The target was the uncharacterized protein AF_1993 from Archaeoglobus fulgidus.

Target sequence: NYYYEANYDKELVAYDEGVFNDRVHFTSELLGPGTYRIIAGGTGIVEDIEIIDRSGNVVAKHEDTTNLLYGSSNSFVVRVNYAPPNPGEEYEATIEIYRYVEK

Starting minibinder: SRVRIVIKITADSPEEALRLLEEILRFAEELARKLGIQIEYKIKIEDGRFEIEIWVEAEDPEVAEEFAKRLEQLAREIADQMGVKVEITIEVE

In silico complex, binder last:
Amino acid sequence: NYYYEANYDKELVAYDEGVFNDRVHFTSELLGPGTYRIIAGGTGIVEDIEIIDRSGNVVAKHEDTTNLLYGSSNSFVVRVNYAPPNPGEEYEATIEIYRYVEK
Amino acid sequence: SRVRIVIKITADSPEEALRLLEEILRFAEELARKLGIQIEYKIKIEDGRFEIEIWVEAEDPEVAEEFAKRLEQLAREIADQMGVKVEITIEVE
Repeated sequence: NYYYEANYDKELVAYDEGVFNDRVHFTSELLGPGTYRIIAGGTGIVEDIEIIDRSGNVVAKHEDTTNLLYGSSNSFVVRVNYAPPNPGEEYEATIEIYRYVEK
Repeated sequence: SRVRIVIKITADSPEEALRLLEEILRFAEELARKLGIQIEYKIKIEDGRFEIEIWVEAEDPEVAEEFAKRLEQLAREIADQMGVKVEITIEVE
């Protein structure tokens, strides 16, 4: 029930999911400038959400949330890194990326 | 180098906090475009408290400083008009 949601429409621009037992990452396509909601979910450990520039350099690393509201005036790629909760344990990992547009 | 601007917004209602956030972002994007610089930002929303972190990178440090000063001035002016509390931190990274 955030008022941010009430003032903007959301468009799903990336989704992926899977079941794993080792470290994995999800990497998005190149996303254009804008404001995005990045939701890393599942039963595994979300280690970080990385922002990667057009040249392939990691320009930001977010370790403090699994539900990140992020924006940029540049194009970028999102990479989410997951780990099992315990060594070898099966876990679910999901990634949802929404772009906000004005209503 | 990068300049990091952190604006913490404390308001009695989420609507007031969102309005201030929207004004700050609109101005930041317009100012960045005018100065020919790039910005990125992260927004945190918790129990009626909004925090926005803005990173600006410019080849000329004076341009990044100008951005930060003008953004801070705008944020404080609008916050005062709205009666909303803001805390602003500017750091060179």

All structures and binding effects were computed rather than measured.

One variant carried methionine in place of Leu18 and threonine in place of Gln38; predicted affinity roughly matched that of the starting design, which remained the current lead. In the binder's first helix, Met18 kept leucine's contact with target Tyr4 but lost Asn7. On its second strand, Thr38 touched and hydrogen-bonded to target Asn74, as glutamine had.

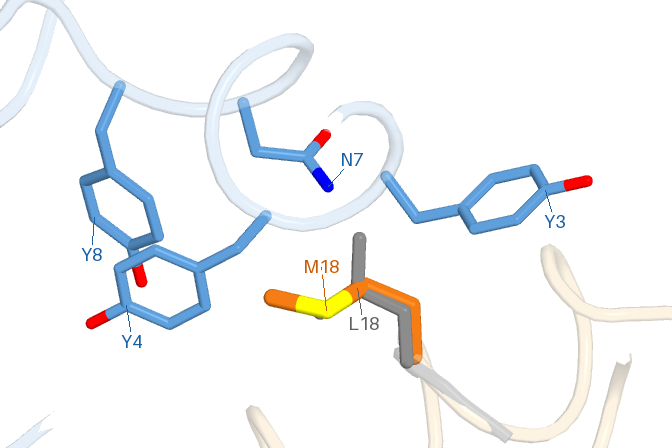
Methionine (orange) in place of binder Leu18 (gray), with target Tyr3, Tyr4, Asn7 and Tyr8 (blue). Only one of the repeated predictions is pictured each time, with dashes for its possible hydrogen bonds; the text goes by what most predictions agree on, which may be fewer bonds.

With threonine in place of Leu18 and glutamate in place of Ile43, modelled association deteriorated sharply, and the binder could not be placed reliably. Ile43 had paired its backbone with target Leu69 and rested against that residue. A charge was probably unwelcome in this hydrophobic setting, although Thr18 may have shared the blame.

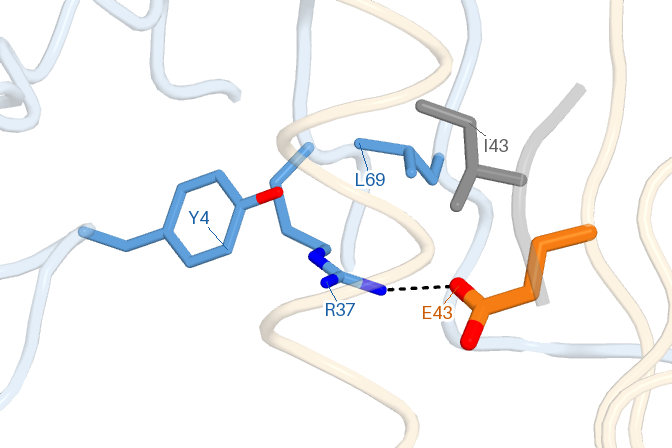
Glutamate in place of binder Ile43, with target Tyr4, Arg37 and Leu69.

Asparagine in place of both Leu18 and Gln38 was about neutral for predicted binding. Asn18 traded packing against target Tyr4 and Asn7 for contact with Tyr3 and hydrogen bonds to Tyr3 and Tyr8, apparently an even exchange. The shorter amide at position 38 still bonded to target Asn74.

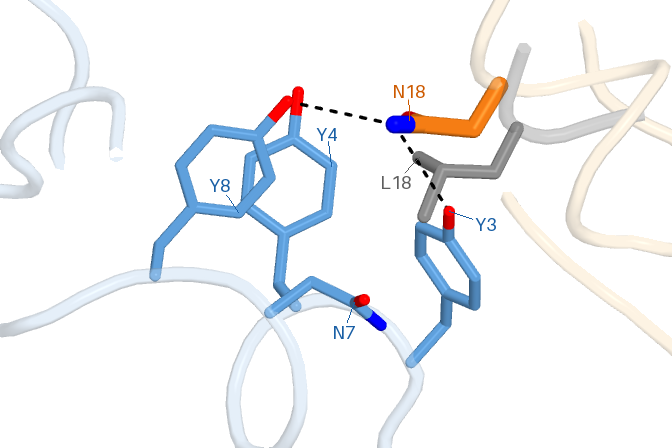
Asparagine in place of binder Leu18, with target Tyr3, Tyr4, Asn7 and Tyr8.

Another variant put phenylalanine in place of both Leu18 and Gln38; predicted affinity increased greatly, making it the current lead. Phe18 reached target Tyr3 and Tyr8 as well as Tyr4 and Asn7, while binder Leu21, Ile45 and Phe50 gained contacts on the same helix. Phe38 lay against target Asn74 without the former hydrogen bond. A ring nestled among three tyrosines offered a plausible explanation, but neither substitution was tested alone.

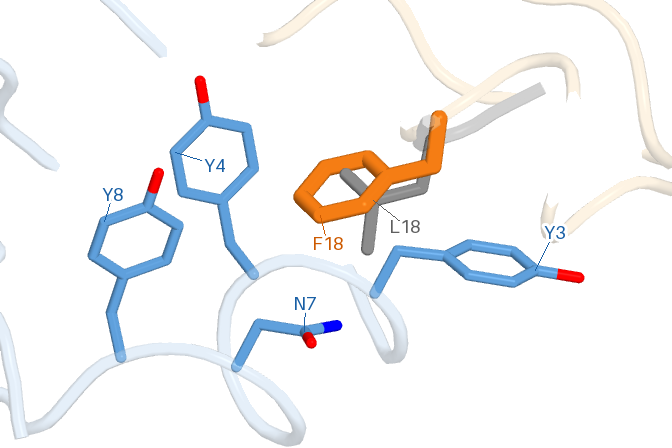
Phenylalanine in place of binder Leu18, with target Tyr3, Tyr4, Asn7 and Tyr8.

With asparagine in place of Glu40, on the second strand, computed association seemed to hold, and the current lead stood. Asn40 preserved the packing and hydrogen bond with target Tyr70, and bonded to Ser72 where glutamate had leaned on it. The negative charge appeared dispensable.

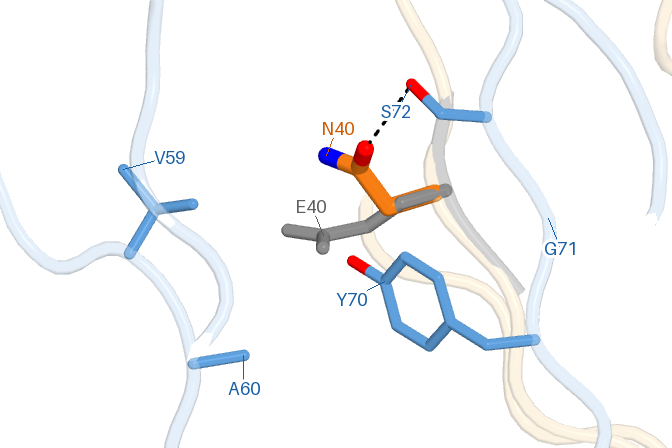
Asparagine in place of binder Glu40, with target Val59, Tyr70 and Ser72.

Lysine in place of Ile39 was a severe downgrade to predicted binding and yielded no trustworthy model of the complex. Ile39 had bonded to target Ser73 through its backbone, which lysine could also offer, so the contacts did not explain the loss. The hydrophobic side chain may have helped hold the binder's strand in position.

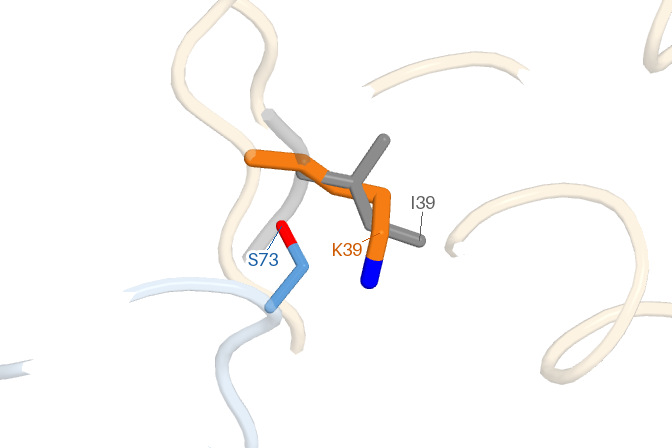
Lysine in place of binder Ile39, with target Ser73.

A variant with arginine in place of Glu40 had higher predicted affinity and became the current lead. Arg40 retained the packing and hydrogen bond with target Tyr70 but lay against Val59 instead of Ser72. Its long aliphatic stem probably suited the valine while its tip remained available for polar bonding.

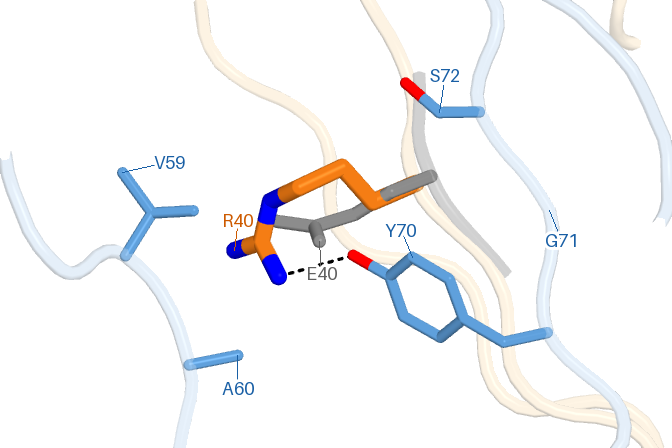
Arginine in place of binder Glu40, with target Val59, Tyr70 and Ser72.

With serine in place of Phe38 and methionine in place of Ile43, modelled association deteriorated. Ser38 hydrogen-bonded to target Asn74 but gave up the ring's packing, whereas Met43 reproduced isoleucine's contacts with target Tyr4 and Leu69. Binder Leu21 and Glu22 also lost packing against the target helix, and Arg40 its hydrogen bond to target Tyr70. The cost could not be assigned to either substitution.

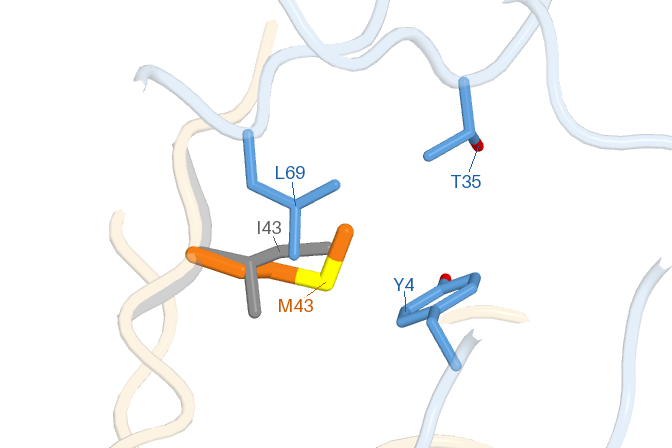
Methionine in place of binder Ile43, with target Tyr4, Thr35 and Leu69.

Histidine in place of Lys42, also on the second strand, counted as neutral for predicted binding and was not retained. His42 stayed against target His62 and Leu68 but lost the salt bridge to Asp64. Either that bridge contributed little, or new contacts from binder Arg40 and Tyr41 compensated.

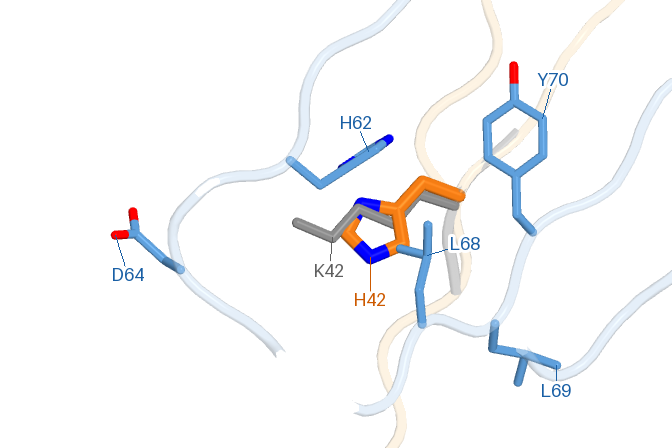
Histidine in place of binder Lys42, with target His62, Asp64 and Leu68.

A further variant had methionine in place of Arg2 and glutamine in place of Lys42; expected affinity was level with the current lead, which stayed unchanged. On the first strand, Arg2 had only grazed target Val59, and Met2 found no lasting partner. Gln42 touched target Leu68 and hydrogen-bonded to His62, again forgoing the salt bridge without evident penalty.

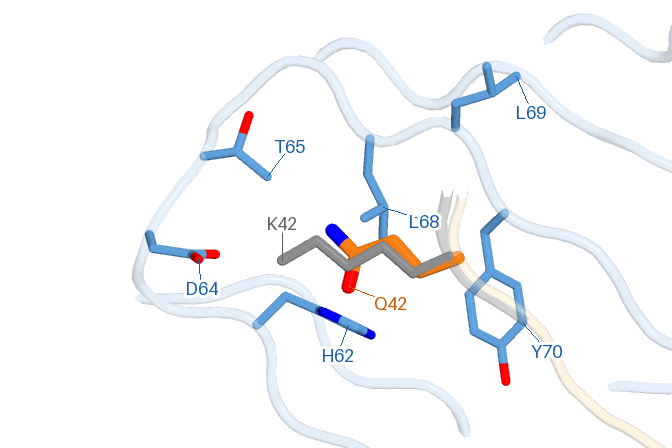
Glutamine in place of binder Lys42, with target His62, Asp64 and Leu68.

With leucine in place of Glu29 and arginine in place of Lys42, computed association improved, and both entered the current lead. In the first helix, Leu29 met target Ser73, where glutamate had made no persistent contact. Arg42 kept the contact with target Leu68 and the salt bridge to Asp64 while hydrogen-bonding to His62, as its branched guanidinium group allows. Binder Tyr41 also gained contacts with target Gly34 and Thr35. Either substitution, or both, could have been responsible.

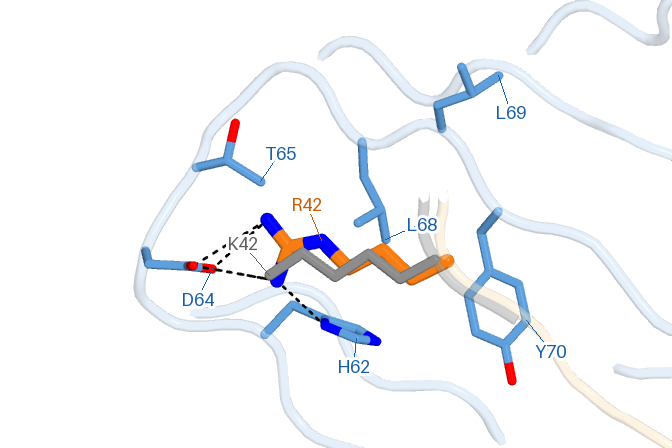
Arginine in place of binder Lys42, with target His62, Asp64 and Leu68.

Tyrosine in place of Arg40 amounted to a neutral substitution for predicted binding, so arginine stayed. The ring lost the hydrogen bond to target Tyr70 but covered Ile51 and Ser72 in addition to Val59 and Tyr70. Broader packing may have offset the missing bond.

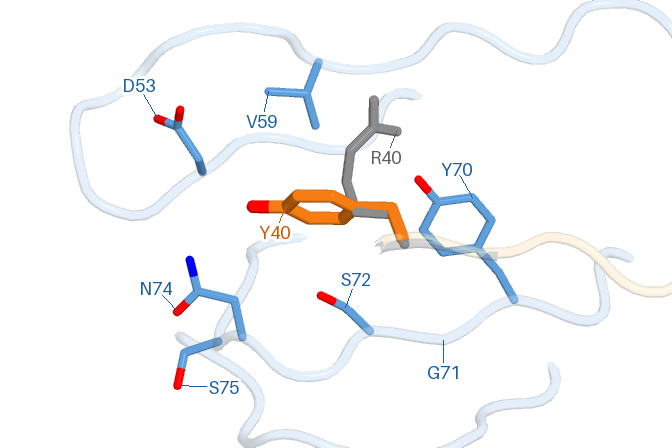
Tyrosine in place of binder Arg40, with target Val59, Tyr70 and Ser72.

Another variant combined glutamine in place of Phe38 with methionine in place of Ile43; predicted affinity approximately matched the current lead, and neither was kept. Gln38 still rested against target Asn74 and added a hydrogen bond to Ser73, while Met43 again preserved isoleucine's contacts. This suggested that serine had been the liability in the earlier pairing with Met43, although the surrounding sequence had since changed.

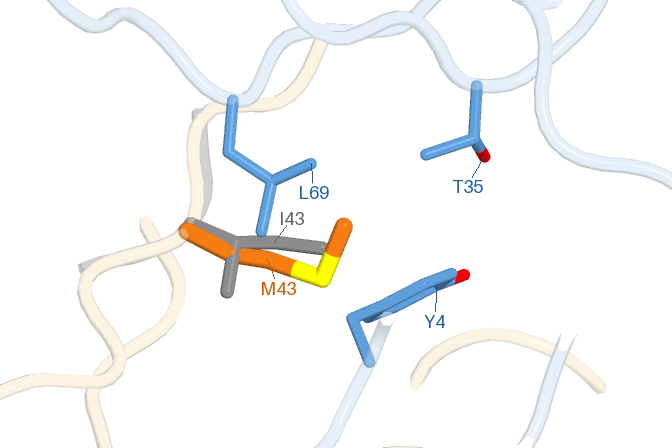
Methionine in place of binder Ile43, with target Tyr4, Thr35 and Leu69.

With isoleucine in place of Arg40, modelled association weakened. Ile40 touched target Tyr70 and Ser72 but lost both the hydrogen bond to Tyr70 and the contact with Val59. Reach probably mattered most, since arginine and tyrosine extended to that valine whereas glutamate, asparagine and isoleucine did not.

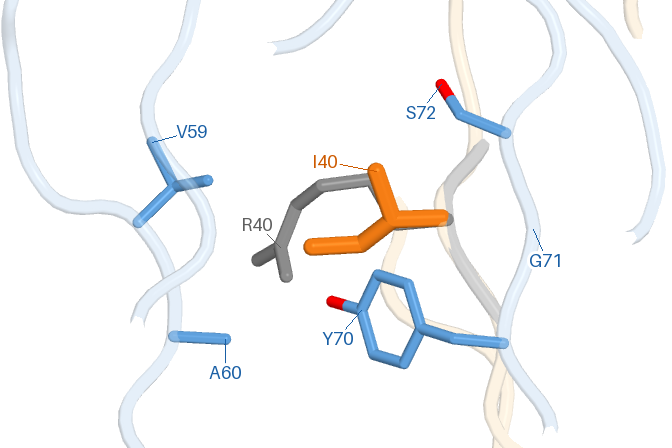
Isoleucine in place of binder Arg40, with target Val59, Tyr70 and Ser72.

The best design overall carried Phe18, Leu29, Phe38, Arg40 and Arg42. Its interface was modelled with confidence, and its predicted binding far exceeded that of the start.

Final sequence: SRVRIVIKITADSPEEAFRLLEEILRFALELARKLGIFIRYRIKIEDGRFEIEIWVEAEDPEVAEEFAKRLEQLAREIADQMGVKVEITIEVE

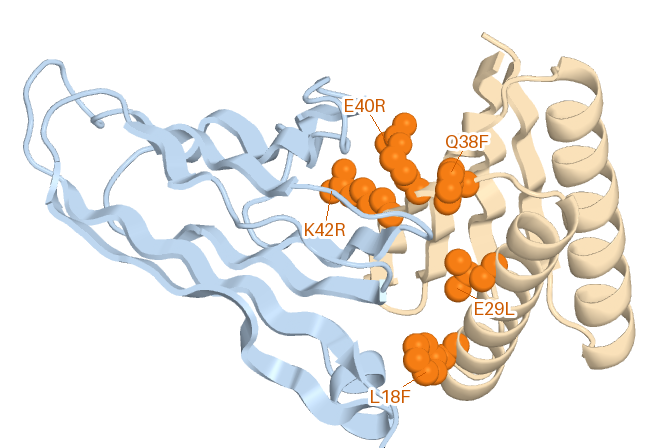
The final complex, with the target pale blue, the binder pale orange and the side chains that differ from the start as orange spheres.

The predictions favored a binder whose second strand paired with the target, the backbones of Ile39, Tyr41 and Ile43 bonding to target Ser73, Gly71 and Leu69. Along that strand, they favored arginine or tyrosine at position 40 to span target Val59 and Tyr70, and a side chain at 38 that packed against target Asn74, such as phenylalanine or glutamine. Position 42 tolerated several polar residues, with arginine preferred in company with Leu29. Against the target's tyrosine-rich helix, the best models placed an aromatic ring at binder position 18, supported by Pro14, Glu22, Ile45 and Phe50. The choices to avoid were lysine at 39, side chains at 40 that missed target Val59 and, on evidence from paired substitutions only, glutamate at 43, threonine at 18 and serine at 38.